Substitutions in a minibinder directed against TraW

The target was the conjugal transfer protein TraW from Alteromonadaceae.

Target sequence: MKLRMLSVMLLAGSSLLANAIEIKVGDVYPVKEKSMEELIAARIQSADMEQKLLNYTKTFEAGITIPAAAVDKEYAFTPWYVLQEDIRDQNNQVLFPKGFRFNPLTKVRAPGRLVFFDETQVDWVIENSLAGDHLVMTSGDVYTAMEKLKARVYLLDAKTHERLDVSAVPSIYEQKLNDFHFTVNQYAF

Starting binder sequence: DDDDEDDRLEEYAEYFEGFNFEELILAVIAYFLFFPNNNDDDYQKAVEILLEILERVYERLKAKGDPNAETVLKLIKALLQMYQ

Backbone model:
Amino acid sequence: MKLRMLSVMLLAGSSLLANAIEIKVGDVYPVKEKSMEELIAARIQSADMEQKLLNYTKTFEAGITIPAAAVDKEYAFTPWYVLQEDIRDQNNQVLFPKGFRFNPLTKVRAPGRLVFFDETQVDWVIENSLAGDHLVMTSGDVYTAMEKLKARVYLLDAKTHERLDVSAVPSIYEQKLNDFHFTVNQYAF
Amino acid sequence: DDDDEDDRLEEYAEYFEGFNFEELILAVIAYFLFFPNNNDDDYQKAVEILLEILERVYERLKAKGDPNAETVLKLIKALLQMYQ
Repeated sequence: MKLRMLSVMLLAGSSLLANAIEIKVGDVYPVKEKSMEELIAARIQSADMEQKLLNYTKTFEAGITIPAAAVDKEYAFTPWYVLQEDIRDQNNQVLFPKGFRFNPLTKVRAPGRLVFFDETQVDWVIENSLAGDHLVMTSGDVYTAMEKLKARVYLLDAKTHERLDVSAVPSIYEQKLNDFHFTVNQYAF
Repeated sequence: DDDDEDDRLEEYAEYFEGFNFEELILAVIAYFLFFPNNNDDDYQKAVEILLEILERVYERLKAKGDPNAETVLKLIKALLQMYQ
């Protein structure tokens, strides 16, 4: 069962996470039980909102122009993250200050490969992608790409572009077993 | 297949089960950094998957009598309240 909520914050998670650690004592289960019923009701009502958002994703352009890779290239990349605001505990004490720097790959395994490509490279993705890959289109018609690929395609946003330093396409970011960095492969196109 | 999704969620839950509270907070941040999205539905899906993983972490810790189960449950509750 897949649940969808329109109230998910669009912020880069910092505001969401600040609220997540401000925990107050309360009844453990009533919120979860009520939230599930509310999630179901919101899912029914959000059907129209889903169609509106899907129509928005069909009408774009303006992705991020990233040049085609001129040569094959492989290198290691560590996606250091810097907290944008303090994270505080229930006593309002700072757990992690703004400016705290950590490597996210020491805390979570990347959920699969990230495959970056533009709309001229869809055939390359068909030939080179694996099951479980996260397909991220840098520019172009996402809807047409999804139909050709028979898979979900995401659009590269400015934060991800900057955070992962995506410099050429097609490219694959992979966290290999026992690594705490991405191995990045750029493929001549 | 739905069985493949359950296996992936359980694998994540096993990985996070060994984290202390501070590490789990950073793991939640890290999780959202790697989830690509185009719209509110993608964020909603990411939050739902994270909640499913944390609920499995809670159950695993509770079954072991690990006191960190209470901490994970508080994190789940905080995430659910932010949903509203």

All structures and effects described here were predicted by computation, and none rests on a binding measurement.

1. Change: L33W/L79M. Predicted effect on the binder's hold on the target: looser. In the starting design, which was the first baseline, Leu33 of binder helix 2 lay against target Tyr81, Pro104 and Arg163, and its backbone formed a hydrogen bond with Arg163. Binder Leu79, in helix 4, had no persistent contact with the target. The variant could not be placed with confidence, so its contacts were unknown. Tryptophan may have been too bulky for the site that leucine occupied, although its effect could not be separated from that of the methionine. Neither substitution was kept.

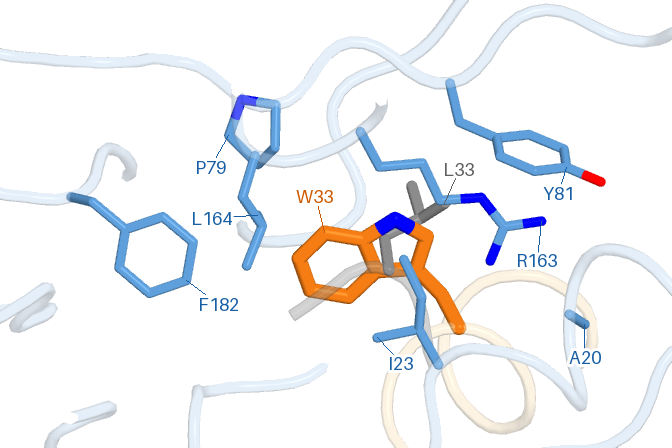
Binder substitution L33W, with the old side chain in gray, the new one in orange and target residues, including Tyr81, Arg163 and Leu164, in blue. These views use one predicted model apiece and draw its polar contacts as dashes; the discussion ignores those that don't recur across predictions.

2. The sequence containing F32W/L80F was predicted to bind the target much more loosely than the baseline. Neither Phe32, in binder helix 2, nor Leu80, in helix 4, had made steady contact with the target, and no reliable bound arrangement emerged for the variant. Both substitutions enlarged a hydrophobic side chain, which might have disturbed packing between the binder's own helices, but the contacts offered no explanation. The baseline was unchanged.

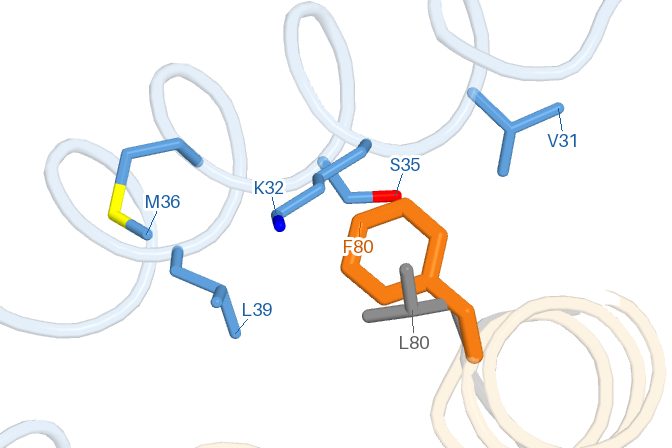
L80F, superposed on the baseline pose, with target Val31, Lys32, Ser35, Met36 and Leu39.

3. The E52D/K77V variant's engagement with the target likely faded sharply. Binder Glu52, in helix 3, had no regular partner on the target, and Lys77, in helix 4, only grazed target Val25. The variant's position on the target was uncertain. Aspartate and the β-branched valine both favor helices less than the residues they replaced, so a less stable binder fold was one possible cause. Both substitutions were discarded.

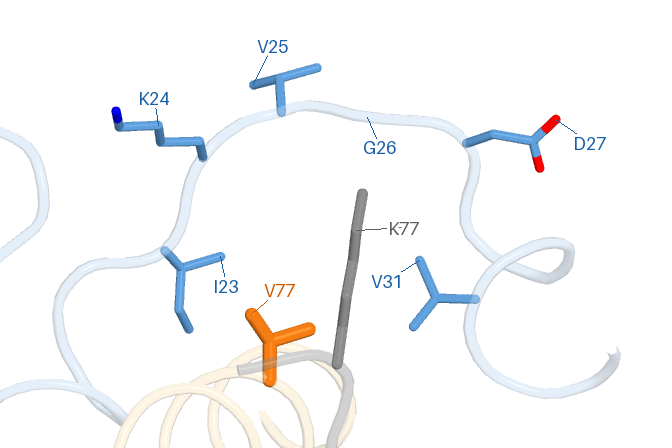
K77V, superposed on the baseline pose, with target Ile23, Lys24, Val25 and Asp27.

4. The binder was altered by L26I/L73I. Its predicted grip on the target was thereby greatly loosened. Leu26, in binder helix 2, had nestled among target Phe96, Phe100, Phe102 and Lys107, whereas Leu73, in helix 4, had only brushed target Val28. No dependable model of the variant complex was obtained. Isoleucine matches leucine in size but branches closer to the backbone, and may have fitted this aromatic cluster poorly. Position 26 was the more extensively engaged of the two, but the pairing left the cause unresolved. The pair was not retained.

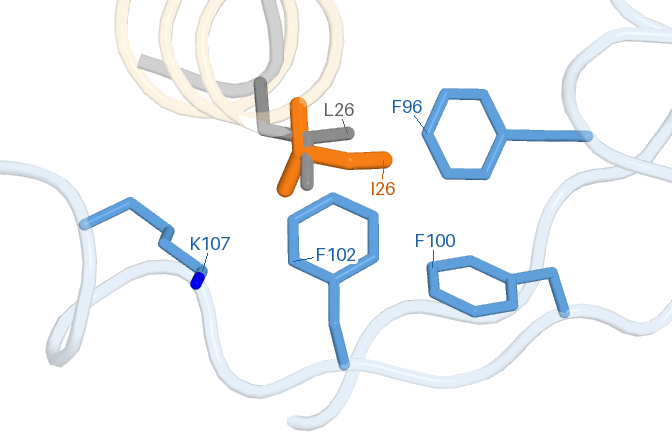
L26I with target Phe96, Phe100, Phe102 and Lys107.

5. Given D40A, the variant was expected to fall far short of the baseline in binding the target. Binder Asp40 lay at the beginning of helix 3 and had no lasting contact with the target, yet replacing it alone left the binder without a confident placement. The contacts did not account for this. Aspartate often stabilizes the first turn of a helix through hydrogen bonds that alanine cannot make, so Asp40 may have supported the shape of the preceding binder loop, which did touch the target. Asp40 was kept.

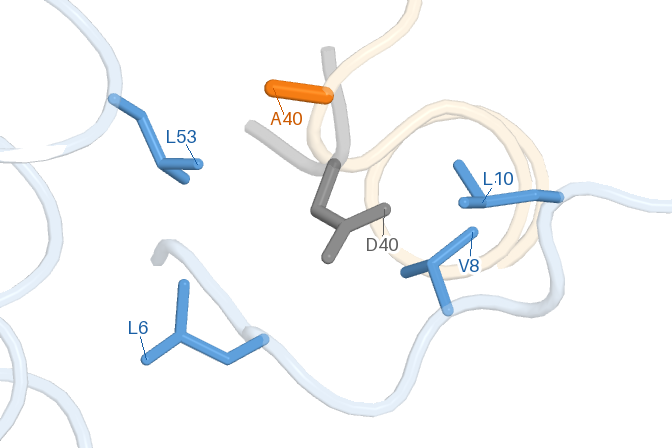
D40A, superposed on the baseline pose, with target Leu6, Val8, Leu10 and Leu53.

6. Change: F16L/Y83M. Predicted effect on the binder's hold on the target: looser. Phe16, in binder helix 1, had rested on target Val108, while Tyr83, near the end of helix 4, had no steady contact. The variant's binding mode could not be established. The smaller leucine may have covered Val108 less well, or the removal of two aromatic rings may have weakened the binder's internal packing. Neither substitution was carried forward.

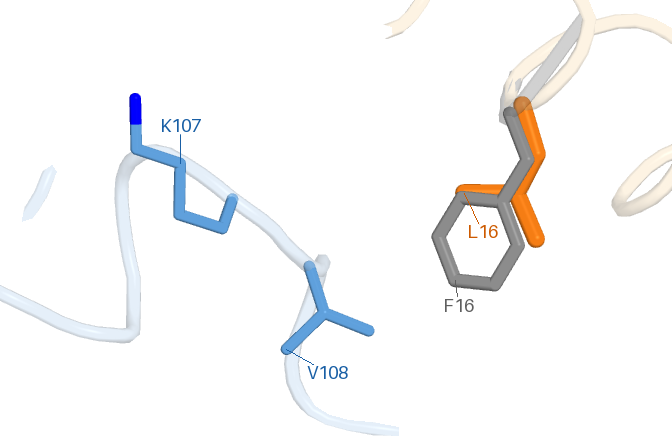
F16L, superposed on the baseline pose, with target Lys107 and Val108.

7. The sequence containing Y31I/L73V bound the target more loosely in the prediction. Binder Tyr31, in helix 2, had lain at the margin of target Val108, and Leu73 had only lightly touched target Val28. The model of the variant complex was too uncertain to interpret. Each substitution put a smaller, β-branched residue into a helix, which might have cost stability, but the slight original contacts explained little. The starting design remained the baseline.

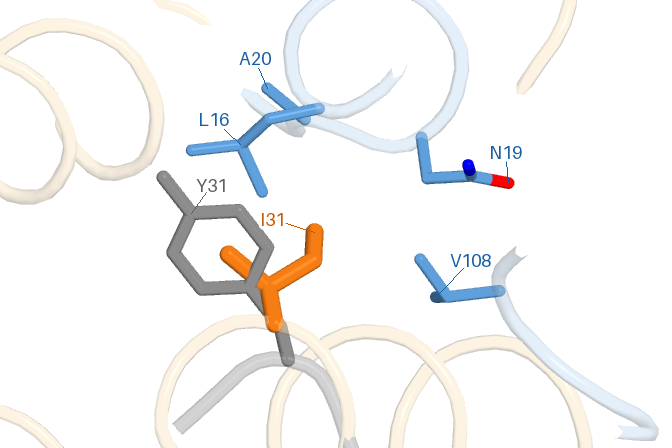
Y31I with target Leu16, Asn19, Ala20 and Val108.

8. The Y12N/F35L variant's engagement with the target likely intensified. Tyr12, in binder helix 1, had packed against target Val108 and Pro111, whereas Asn12 only skimmed Val108 and Arg109. In the binder loop after helix 2, Phe35 had made no steady contact, but Leu35 now lay against Pro111. The binder shifted on the target: its Arg8 gained a hydrogen bond to the backbone of Pro111, its Glu23 a salt bridge with Lys107, and its Pro36 a contact with Leu114. Binder Asn38 lost its hydrogen bond to the backbone of target Val153. The two smaller side chains may have let the binder settle more closely around the target loop bearing Pro111, although neither could be credited alone. This design became the baseline.

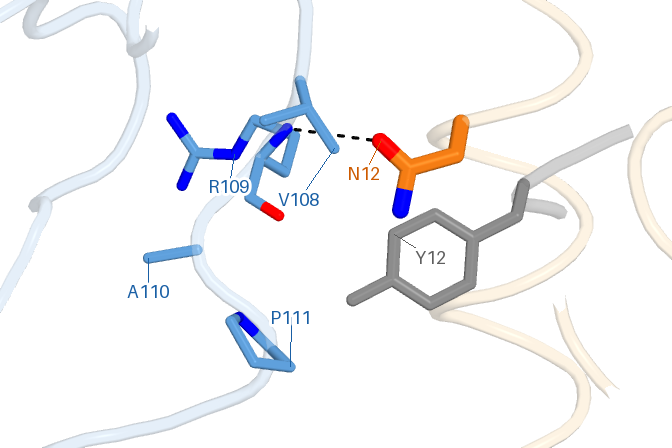
Y12N with target Val108, Arg109, Ala110 and Pro111.

9. The binder was altered by N38Q. Its modelled grip on the target was thereby loosened. Asn38, in the binder loop between helices 2 and 3, had packed against target Tyr154 and Leu155 and formed a hydrogen bond to the Leu155 backbone. Gln38 kept that bond and the Tyr154 contact but no longer packed on Leu155. As the binder moved, its Ile29 gained contact with target Phe102, while its Glu11 parted from Arg109 and its Pro36 from Leu114. Accommodating the same amide on a longer side chain may have displaced the binder loop. Asn38 was retained.

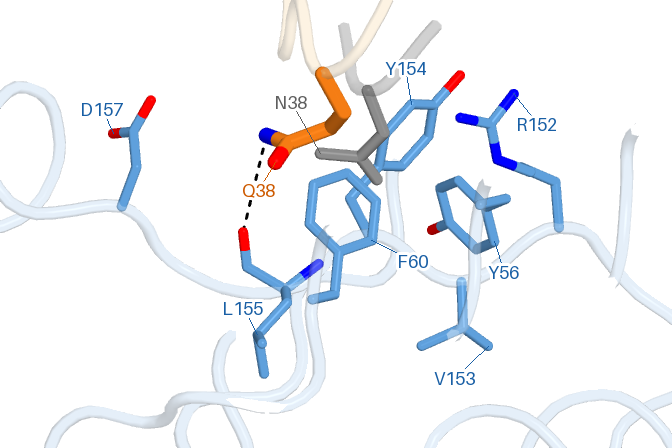
N38Q with target Arg152, Val153, Tyr154, Leu155 and Asp157.

10. Given D4E/Y31F, the variant was expected to surpass the baseline in binding the target. Binder position 4, in helix 1, had no consistent target contact as either aspartate or glutamate, and Phe31 touched target Val108 as lightly as Tyr31 had. In the adjusted pose, binder Asn12 packed against target Arg109, and the salt bridge from binder Glu23 to Lys107 was lost. The contacts at the substituted positions did not explain the gain. Glutamate favors a helix more than aspartate does, and phenylalanine kept the ring that isoleucine had removed in design 7 while shedding a polar hydroxyl, so either might have helped indirectly. Both entered the baseline.

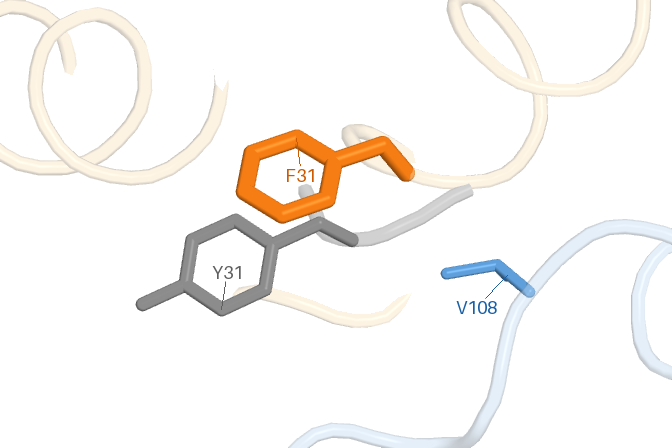
Y31F with target Val108.

11. Change: E23D/F34L. Predicted effect on the binder's hold on the target: much looser. In binder helix 2, Glu23 had been only marginally in contact with target Lys107, and Asp23 formed a salt bridge with it. Phe34, just beyond that helix, had filled a hydrophobic site lined by target Pro79, Pro104, Leu105, Val108, Leu164 and Phe182. Leu34 reached neither Pro79 nor Leu164. The pose changed, bringing binder Ile29 against target Phe102 but separating binder Asn12 and Tyr15 from target Arg109, with loss of Asn12's hydrogen bond to that residue's backbone. Incomplete filling of the Phe34 site was a plausible cause, though it was not tested alone, and the new salt bridge did not rescue the design. The pair was rejected.

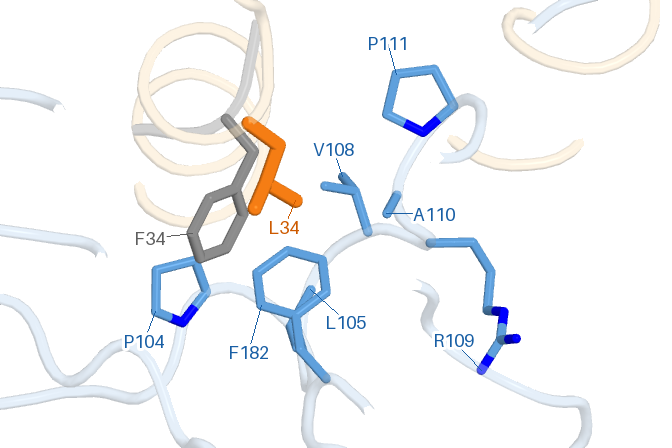
F34L with target Pro104, Leu105, Val108 and Phe182.

12. The sequence containing Y43E was predicted to bind the target more tightly. Tyr43, in binder helix 3, had lain against target Arg4, whereas Glu43 lay against target Met1. The binder shifted, and its Phe34 lost contact with target Leu164. An acidic side chain might suit the target's positively charged amino-terminal segment better than a large ring, but no salt bridge appeared for Glu43, so this remained conjecture. Because Y43E was made alone, the predicted gain could be assigned to it, and it joined the baseline.

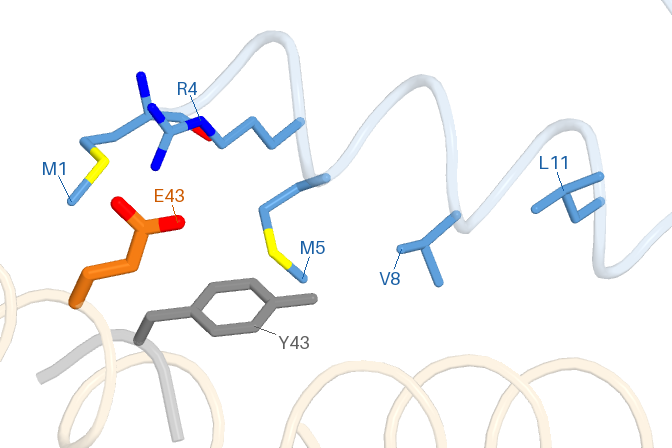
Y43E with target Met1, Arg4, Met5 and Val8.

13. The K74Q variant's engagement with the target likely remained about steady. Lys74, in binder helix 4, had no persistent contact, and Gln74 made only glancing ones with target Ala12, Leu17 and Ala18. With a shift in pose, binder Phe34 regained target Leu164. That contact had now disappeared in an improved design and returned in a neutral one, which suggested that it mattered little by itself. Position 74 appeared to tolerate either a charged or a neutral polar side chain, and the baseline kept Lys74.

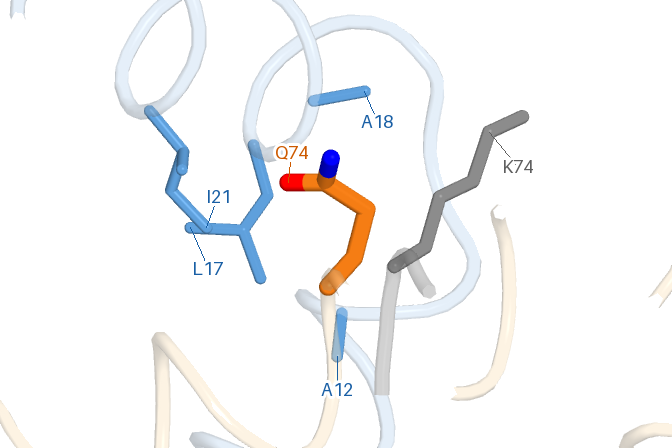
K74Q with target Ala12, Leu17, Ala18 and Ile21.

14. The binder was altered by N38Q, this time on the baseline from design 12. Its predicted grip on the target was thereby loosened. Here binder Asn38 had packed on target Tyr154 and formed a hydrogen bond to the Leu155 backbone. Gln38 preserved both interactions and added packing on Leu155, the reverse of the change in design 9, so that contact was unlikely to explain either result. The shared feature was a shift that took binder Pro36 away from target Leu114. In this case, binder Asp42 also lost its packing on Tyr154. The longer side chain thus seemed to keep its own hydrogen bond at its neighbors' expense, and it was not adopted.

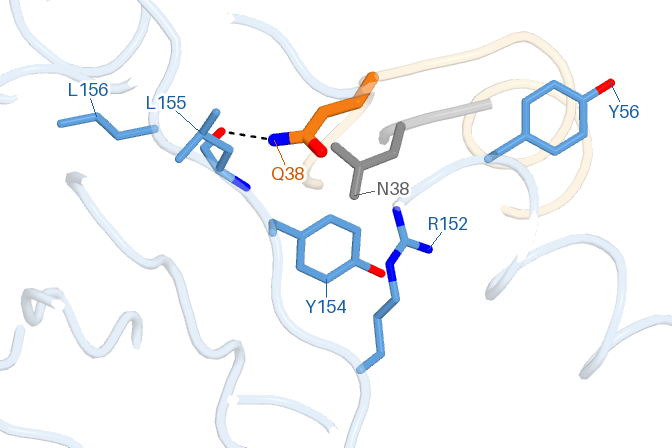
N38Q with target Tyr56, Arg152, Tyr154, Leu155 and Leu156.

15. Given N37P, the variant was expected to fall well below the baseline in binding the target. Asn37, in the same binder loop, had only skirted target Tyr154 and Asp157, whereas Pro37 packed against Tyr154. The binder moved, and its Ile25 gained contact with target Phe96, but its Asn12 lost packing on Arg109 and its Pro36 lost Leu114. Proline restricts the backbone and lacks an amide hydrogen, and a second one directly after Pro36 may have forced the loop into a less suitable shape. Asn37 was retained.

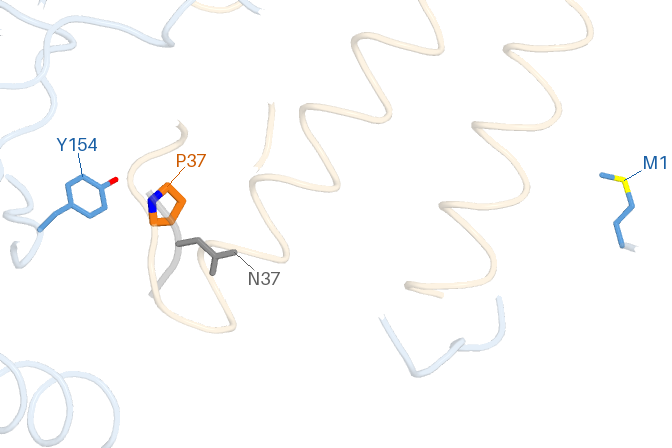
N37P with target Met1 and Tyr154.

16. Change: L51I. Predicted effect on the binder's hold on the target: neither appreciably tighter nor looser. Binder position 51, in helix 3, made no steady contact with the target as leucine or as isoleucine. The pose shifted, but no contacts were gained or lost elsewhere, consistent with a conservative exchange away from the binding surface. The baseline was left as it was.

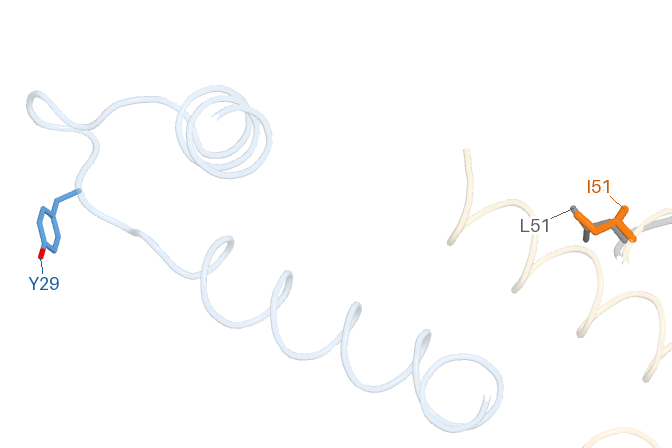
L51I with target Tyr29.

The best design overall was design 12, which carried D4E/Y12N/Y31F/F35L/Y43E. It was predicted to bind far better than the starting design, and its interface was modelled with confidence.

Final binder sequence: DDDEEDDRLEENAEYFEGFNFEELILAVIAFFLFLPNNNDDDEQKAVEILLEILERVYERLKAKGDPNAETVLKLIKALLQMYQ

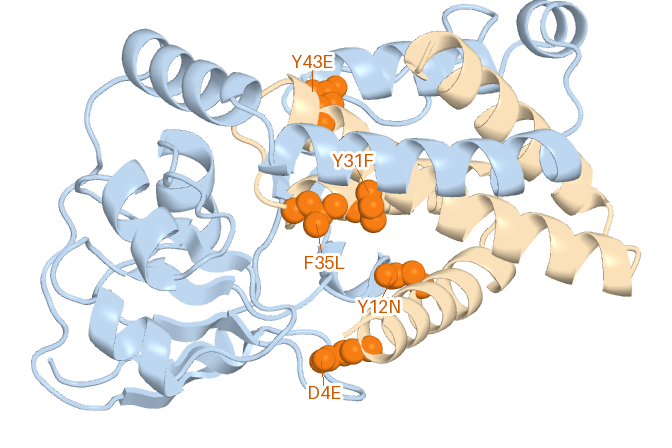
The whole final complex, with the target in pale blue, the binder in pale orange and the side chains that differ from the start as orange spheres.

Taken together, the predictions favored a hydrophobic face on binder helix 2 and the loop that followed it. Leu26 sat among target Phe96, Phe100 and Phe102, Ile29 and Leu33 lay against Tyr81, and the small Ala30 met Pro104 and Val108. Phe34 placed an aromatic ring among target Pro79, Pro104, Leu105, Val108 and Phe182. Designs with isoleucine at 26, tryptophan at 33 or leucine at 34 all scored as weaker predicted binders, although each carried a second substitution.

Around target Lys107 to Pro111, the favored arrangement combined aromatic side chains at binder positions 15, 16, 19 and 31 with a small polar Asn12 and an aliphatic Leu35. Binder Arg8 and Asn12 formed hydrogen bonds to the target backbone, while Glu11 and Glu23 paired with target Arg109 and Lys107, although the latter bridge did not track the outcomes. Further along the binder, the predictions favored Pro36 against target Leu114, the short amide of Asn38 at the Leu155 backbone, and acidic residues in helix 3: Asp40 at its start, Asp42 paired with target Arg152, and Glu43 beside target Met1.

The clearest substitutions to avoid, each unfavorable alone in the predictions, were proline at binder position 37, glutamine at 38 and alanine at 40. A gain in contact at the substituted residue was a poor guide by itself, and the predictions favored designs that preserved both the binder loop's fit against target Leu114 and the contacts of helix 1 with target Arg109.